Interviewer: The starting design is an 89-residue minibinder against a PD(D/E)XK endonuclease domain-containing protein from Gammaproteobacteria.

Target: MDNKTIGDAGEYFVAYNLSRRGLSAVLMNAGTKGVDILVTDDGKSVASLQVKSSQGKSQPRQWMVGKKPPNPSDNFFYVFCNIWVDTEREPEVFIVPSIVVKETVDWDSKIPLFKIKPEQEEDFFNNWQSILCLFPRV

Starting design: GKSPREKFYELWAKSDDSDIIAAVALFDALMAIANGDEDGGYYASDDEDADKFLTLDFAKKMFKKLAKKFPKHAKLFKELAAELAKALQ

Co-folded model of the target and the binder:
Amino acid sequence: MDNKTIGDAGEYFVAYNLSRRGLSAVLMNAGTKGVDILVTDDGKSVASLQVKSSQGKSQPRQWMVGKKPPNPSDNFFYVFCNIWVDTEREPEVFIVPSIVVKETVDWDSKIPLFKIKPEQEEDFFNNWQSILCLFPRV
Amino acid sequence: GKSPREKFYELWAKSDDSDIIAAVALFDALMAIANGDEDGGYYASDDEDADKFLTLDFAKKMFKKLAKKFPKHAKLFKELAAELAKALQ
């Protein structure tokens, strides 16, 4: 399975999860802008998501995040997905504030990666609430 | 006992070192390529430069660097490099 198909699967899964929780998810066509999904409720609040997907592995949980550090914001999140292609298993999703990604990644590395340590998994795993708290009506 | 790959993941879990993190990514990608995966399992990257680093030669250089940087794990890094070489040719 190629990078485009896995990336699309991750974005669709994230959009599905936001929509089922009552938010409007707008998929951006240009991933090079650093925002894959724009999230809103009735136009009152906005969040931006960058989705990074990998073909699923229990370990190691790490994703390439590009060479340029983000400009972090309280309404900007990375959403890291593991997509299982060989099973009916639901994707794993980790929702991470942009400031955590910026401060944790070694941007001087030839391959900048965000790593989720085993002790951090419960902080980020399926933490849709960290996004939802920006949208008090939902 | 534990395989070299299992020992590598245990080291990865405990480490914040970016060379270890990158070496695990390279090892996984190259092993996936050896098993017929076109993209080496890197699905989150739209960075075209990643393909420049998905080579056995670059991985060997990284494992040499790691063996020098972490001498108590040097045997493991040699075993991992040998495992990659065997899988790719």

How does it sit?

Designer: The binder's first helix lays Tyr9 and Trp12 against the target's Pro60, with Trp12 also reaching target Arg61, Gln62 and Lys115. Its second helix presents Ile21, Val24, Ala25 and Leu26 to a surface that includes target Pro60, Ile111 and Leu113. A later binder loop runs past target Met64, Lys67 and Lys110. All structures and binding effects here are computed estimates that await experimental testing.

Interviewer: With that design as the reference, would binding stay the same if Ser18 to Asp were the only change?

Designer: No, it is predicted to decrease. Ser18, on the binder's second helix, rests against target Asp106 and hydrogen bonds to it. The variant cannot be placed reliably, but putting one carboxylate beside another probably causes repulsion.

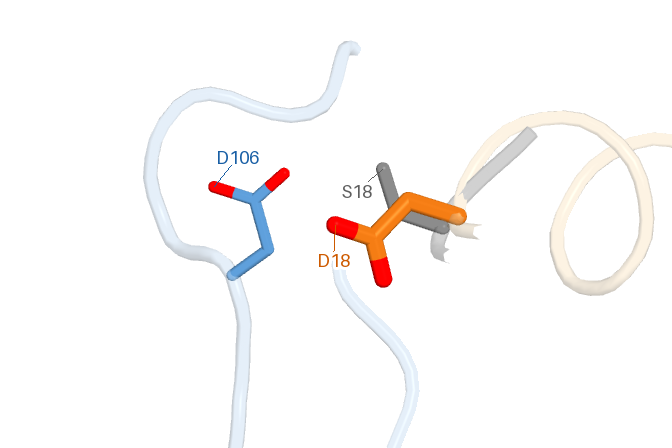
Ser18 to Asp beside target Asp106, with the old side chain gray, the new one orange and the target's residues blue. Here and below, any dashes link polar atoms that lie close in one sampled model; the text follows the consensus of the predictions, so the two can differ.

Interviewer: Does Ser18 to His give the target a stronger partner than the reference?

Designer: No, a weaker one is predicted. Again the bound arrangement is uncertain. Histidine can hydrogen bond but is much bulkier, so both substitutions suggest that a small, neutral hydroxyl suits the space beside target Asp106.

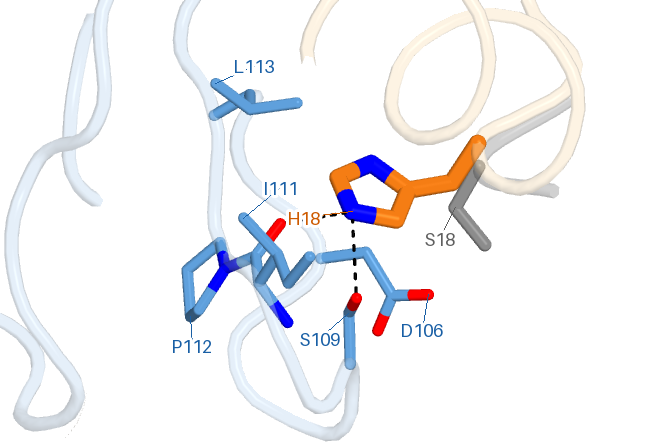
Ser18 to His, with target Asp106, Ser109, Ile111, Pro112 and Leu113.

Interviewer: Does the Asp16 to Arg variant bind less or more avidly?

Designer: Far less avidly, by prediction. Asp16, in the loop between the binder's first two helices, forms a salt bridge with target Lys117. There is no dependable structure for the variant, but reversing the charge would be expected to turn that attraction into repulsion.

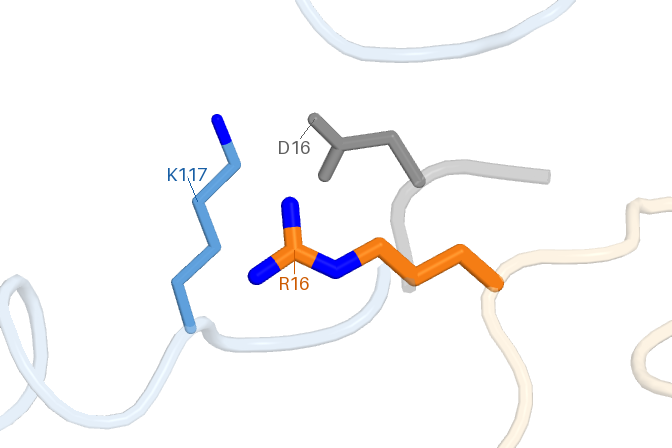
Asp16 to Arg, with target Lys117.

Interviewer: Is the Leu26 to Tyr variant worse or better at binding?

Designer: It is predicted to be worse. Leu26, on the second helix, makes a hydrophobic contact with target Ile111. Where tyrosine would settle is unclear, though its large, rigid ring may fit poorly in a space that suits leucine.

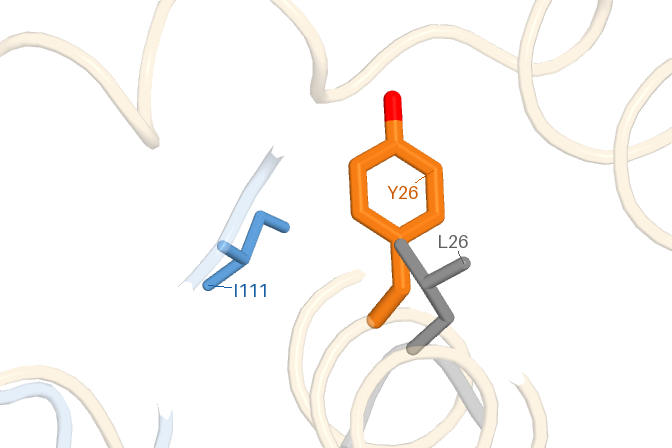
Leu26 to Tyr, with target Ile111.

Interviewer: What does Asp47 to Asn do to the strength of the complex?

Designer: It weakens the modelled complex. The binder's loop residue Asp47 lies against target Lys67. Asparagine has nearly the same shape without the charge, so lost electrostatic attraction is a plausible cause, although the variant gives no trustworthy structure to check.

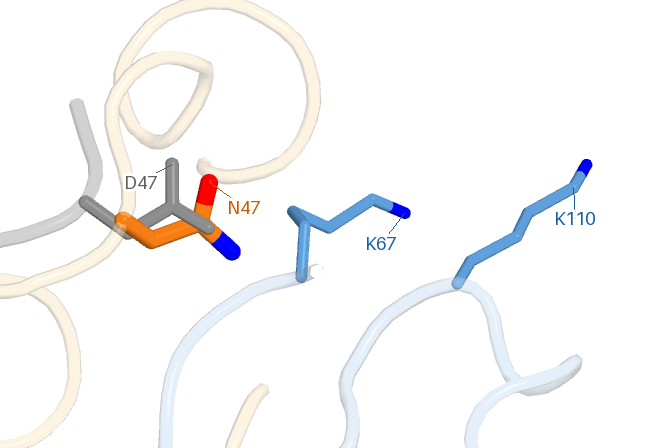
Asp47 to Asn, with target Lys67 and Lys110.

Interviewer: If Lys14 to Leu were the only difference, would binding remain the same?

Designer: Yes, predicted binding stays about the same. Lys14, on the first helix, only grazes target Lys115, and leucine makes no lasting contact, so little seems to be at stake. The starting design remains the reference.

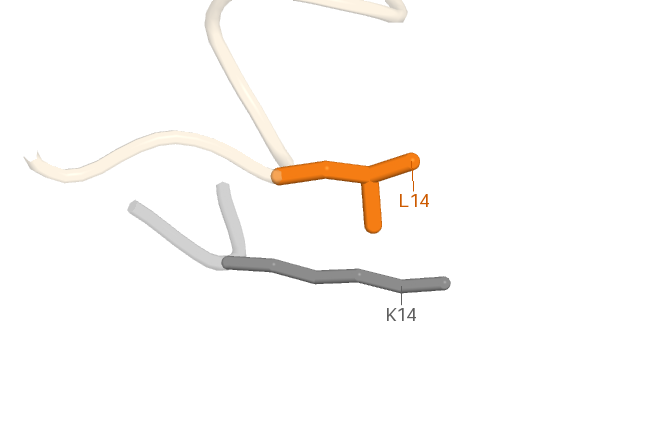
Lys14 to Leu, with no target residue close enough to be drawn.

Interviewer: Does Ser45 to Phe give the target a stronger partner?

Designer: Yes, a far stronger one is predicted, and it becomes the reference. Serine at this loop position touches target Met64, while phenylalanine reaches both Met64 and Ile111. The ring probably fills a hydrophobic space between them, shielding surface that serine leaves uncovered. That apparently outweighs the loss of the contact between binder Asp47 and target Lys67.

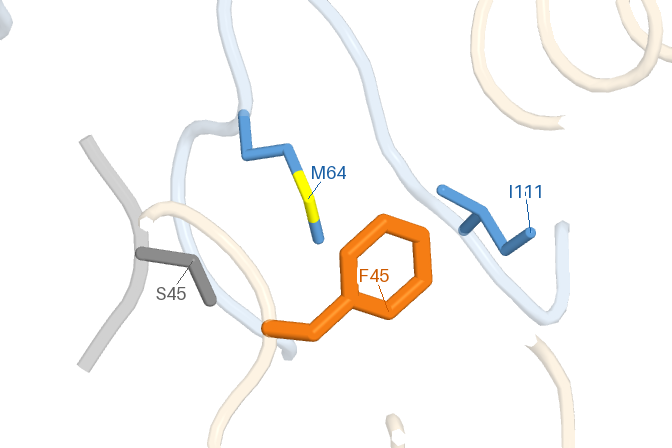
Ser45 to Phe, with target Met64 and Ile111 and the old binder laid onto the new pose.

Interviewer: With Phe45 in place, does the Phe53 to Tyr variant bind less or more avidly?

Designer: More avidly, according to the prediction, so Tyr53 is carried forward too. Either ring at this loop position lies against target Lys110 and Ile111. The added hydroxyl may suit a partly exposed site, but the contacts themselves do not explain the gain.

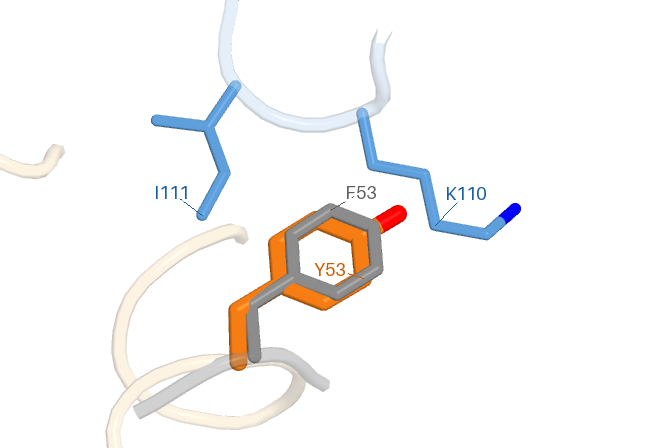
Phe53 to Tyr, with target Lys110 and Ile111.

Interviewer: Is the Ala25 to Val variant worse or better at binding than this new reference?

Designer: Far worse, as computed. Ala25, on the second helix, sets its methyl group against target Leu113. The variant has no reliable placement. My inference is that the fit is too close for a branched side chain, and valine also favors helices less than alanine does.

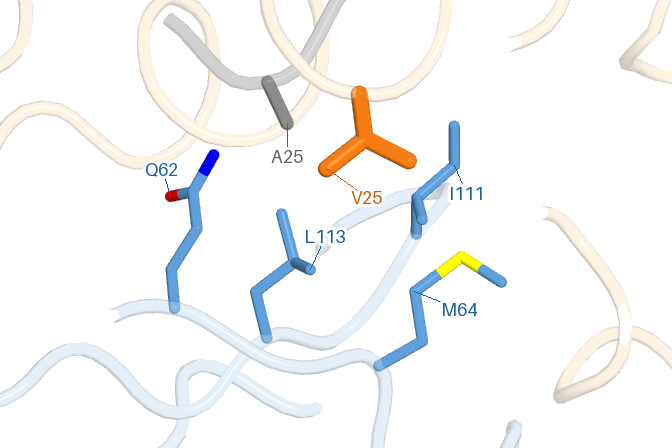
Ala25 to Val, with target Gln62, Met64, Ile111 and Leu113.

Interviewer: What does Ala44 to Tyr do to the strength of the complex?

Designer: It is predicted to weaken it. Ala44, on the third helix, touches target Asn3, whereas tyrosine lies against target Gln62 and Met64. Meanwhile the binder's neighboring Tyr43 loses the contacts it has in the reference with target Gln62 and Leu113. The new ring may be competing with its neighbor for the same surface.

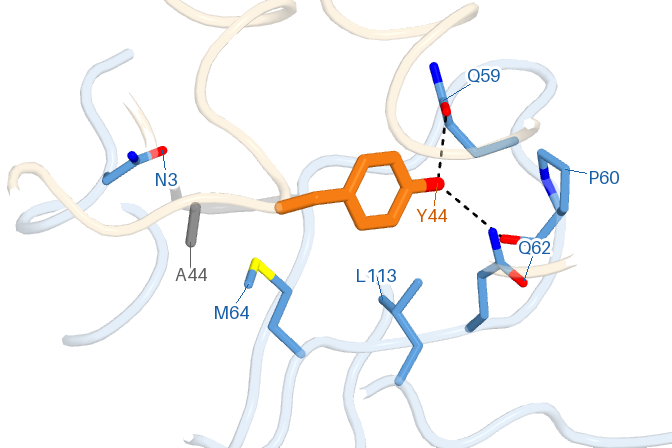
Ala44 to Tyr, with target residues including Asn3, Gln62, Met64 and Leu113.

Interviewer: Would binding remain the same with Tyr53 to Glu as this round's only change?

Designer: No, predicted binding falls sharply. The ring's packing against target Lys110 and Ile111 gives way to a salt bridge with target Lys67, and binder Asp39 picks up a contact with target Asn3. An exposed salt bridge competes with water and often contributes little, so it probably cannot repay the lost aromatic packing.

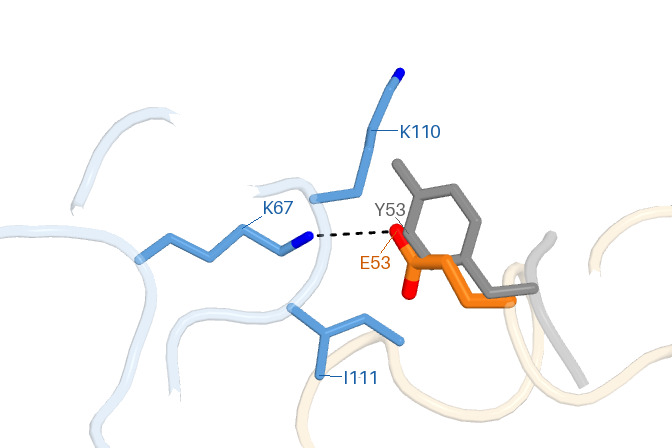
Tyr53 to Glu, with target Lys67, Lys110 and Ile111.

Interviewer: Does Val24 to Ala make the binder a stronger partner?

Designer: No, a far weaker one in the prediction. Val24, on the second helix, sits against target Pro60. Alanine loses that contact and only brushes target Gln62, and binder Tyr9 comes away from the proline as well. Valine seems to hold together a small hydrophobic cluster, so trimming it affects a neighbor too.

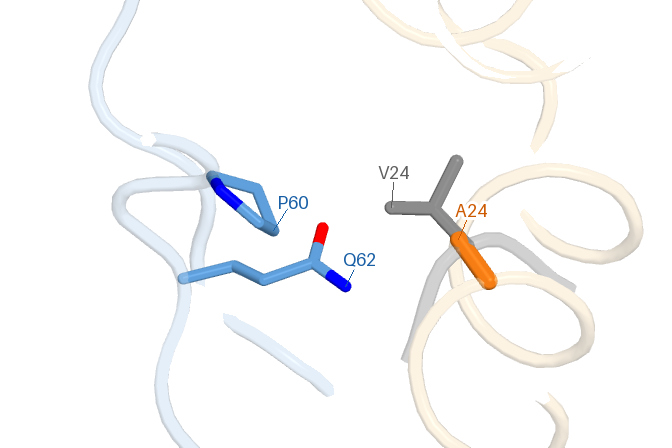
Val24 to Ala, with target Pro60 and Gln62.

Interviewer: Does the Phe58 to Gly variant bind less or more avidly than the reference?

Designer: Less avidly, as modelled. Phe58, on the fourth helix, leans on target Lys110, whose long hydrocarbon stem can make a good partner for a ring. Glycine keeps no stable contact with the target, and its flexibility may also loosen the helix.

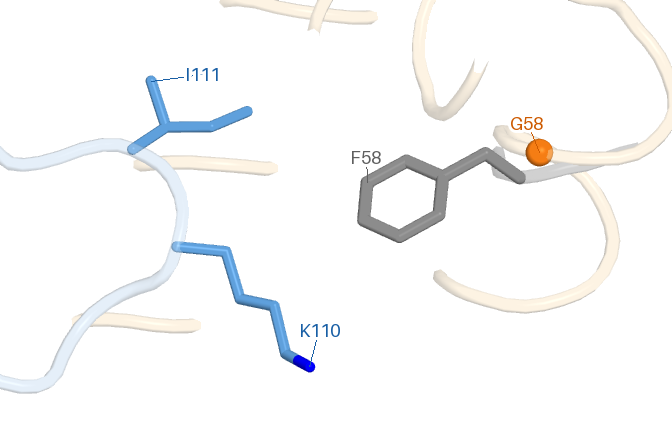
Phe58 to Gly, with target Lys110 and Ile111.

Interviewer: Is the Phe45 to Ile variant worse or better at binding?

Designer: It is predicted to be far worse. Isoleucine keeps the loop's contact with target Met64 but no longer reaches Ile111. The binder shifts on the target, and its Tyr53 also loses touch with target Ile111. Hydrophobic character alone appears insufficient here, and the ring's reach and flat shape probably matter.

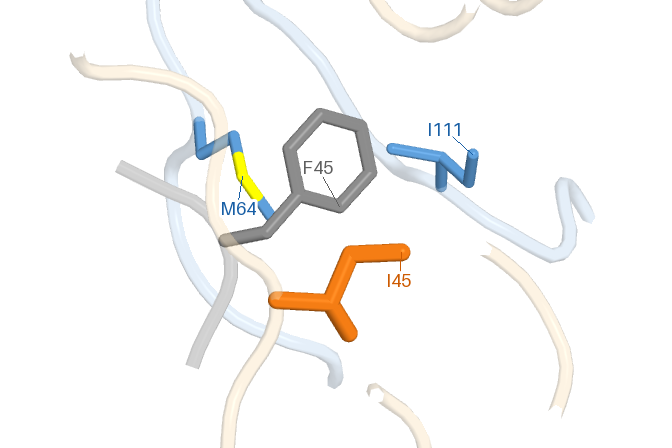
Phe45 to Ile, with target Met64 and Ile111.

Interviewer: What does Phe45 to Asp do to the strength of the complex?

Designer: It greatly weakens the predicted complex. Aspartate gives up target Met64 and Ile111 and only skims target Asn3. Nearby, binder Gly41 gains a backbone hydrogen bond to that asparagine and binder Tyr42 meets target Ser54, while binder Tyr43 leaves target Gln62. These adjustments apparently cannot replace the ring. Of serine, isoleucine, aspartate and phenylalanine, only phenylalanine spans both hydrophobic partners, which likely explains its advantage.

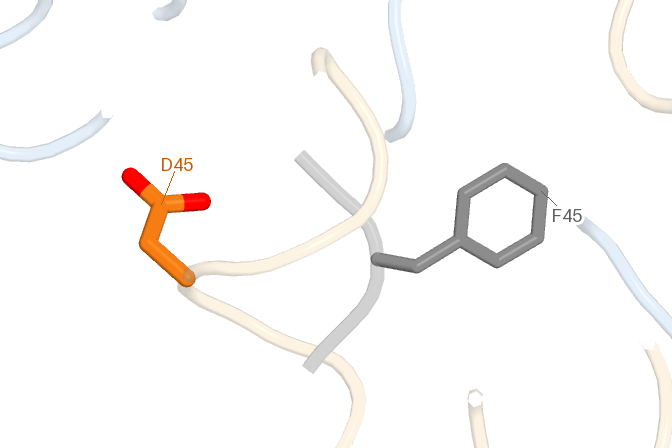
Phe45 to Asp, with the old binder laid onto the new pose and no target residue close enough to be drawn.

Interviewer: If Asp51 to Arg were the only difference, would binding remain the same?

Designer: No, it is predicted to increase, and this variant becomes the reference. Neither residue at this loop position holds a steady contact with the target. Elsewhere, binder Trp12 gains target Gln59, binder Tyr43 moves from target Gln62 and Leu113 to Asn3 and Ile6, and binder Ala44 leaves target Asn3. Reversing a charge in this acidic loop may alter how it settles, but no direct contact accounts for the improvement.

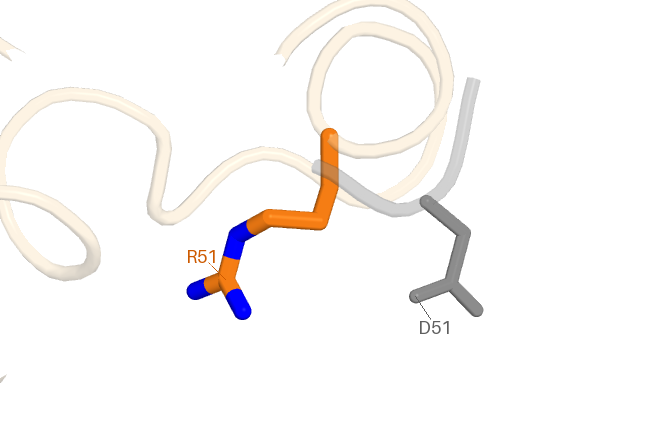
Asp51 to Arg, with the old binder laid onto the new pose and no target residue near enough to be drawn.

Interviewer: Does Leu26 to Phe give the target a stronger partner than that reference?

Designer: No, a far weaker one is expected. Phenylalanine still meets target Ile111 from the second helix, but binder Tyr53 loses its contact with that residue. Binder Asp49 also parts from target Lys67, and binder Trp12 from target Gln59. Taken with the earlier tyrosine change, this suggests that an aromatic ring here crowds the surrounding interface.

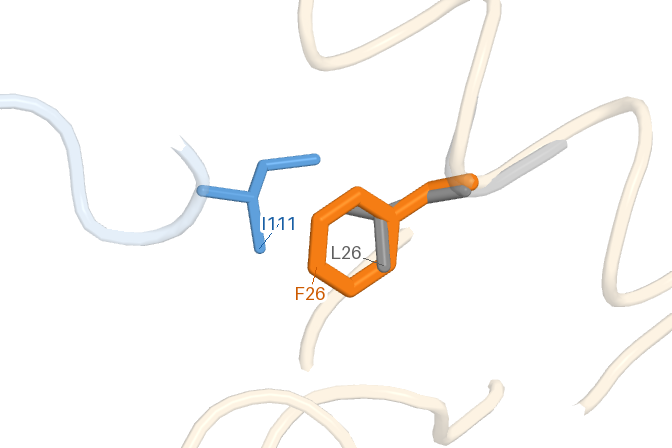
Leu26 to Phe, with target Ile111.

Interviewer: Does the Ala13 to Arg variant bind less or more avidly?

Designer: About equally avidly in the prediction, so the reference keeps alanine. This first-helix position hydrogen bonds to target Lys115 through the backbone, which either residue can do. Binder Trp12 loses its contact with target Gln59, apparently at little cost.

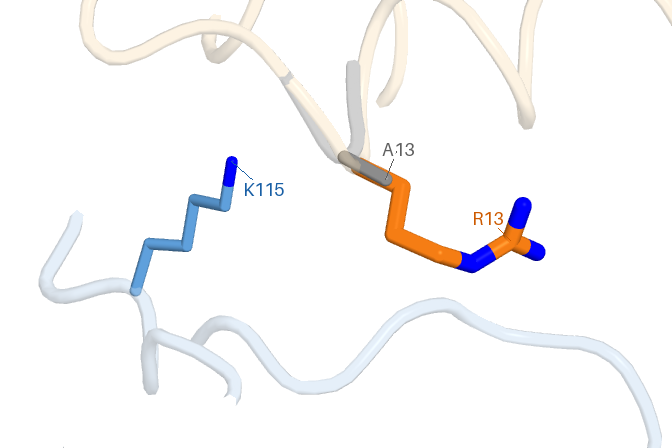
Ala13 to Arg, with target Lys115.

Interviewer: Which design ranks best overall?

Designer: The one combining Ser45 to Phe, Phe53 to Tyr and Asp51 to Arg. Its predicted binding is far better than the starting design's, and its interface is modelled with confidence.

Final design: GKSPREKFYELWAKSDDSDIIAAVALFDALMAIANGDEDGGYYAFDDEDARKYLTLDFAKKMFKKLAKKFPKHAKLFKELAAELAKALQ

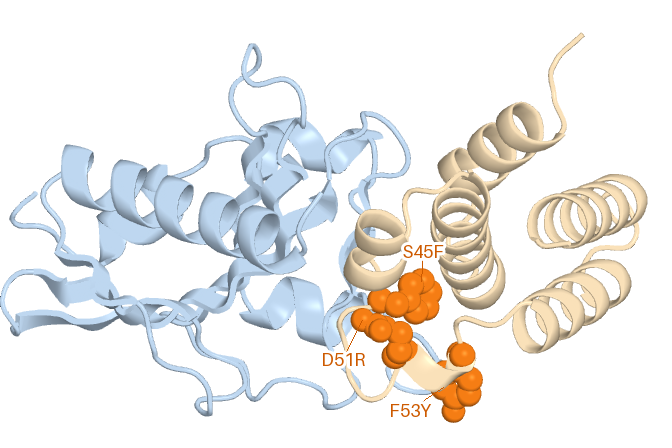
The whole final complex, with the target pale blue, the binder pale orange and the side chains that differ from the start as orange spheres.

Interviewer: What does this target want from a binder?

Designer: The predictions favor aromatic side chains over the target's Met64, Lys110 and Ile111. On the binder, that means phenylalanine at 45 to span the hydrophobic patch, tyrosine ahead of phenylalanine at 53, and a retained Phe58. Along the binder's second helix they favor closely sized aliphatic residues, with Val24 against target Pro60, Ala25 against target Leu113 and Leu26 against target Ile111. Binder Trp12 and Ile21 also make broad contacts, though no round tests them.

Around that core, they favor the binder's small Ser18 beside target Asp106 and its acidic Asp16 opposite target Lys117. Binder Asp47 is preferred to asparagine, at least in the starting design, and Arg51 seems to help indirectly. Binder positions 13 and 14 tolerate the changes tried.

The predictions argue against extra bulk at binder positions 18, 25 and 26, against trimming 24 or 58, and against reversing the charge at 16. They also disfavor giving up the rings at 45 and 53, even when the replacement is still hydrophobic or gains a salt bridge.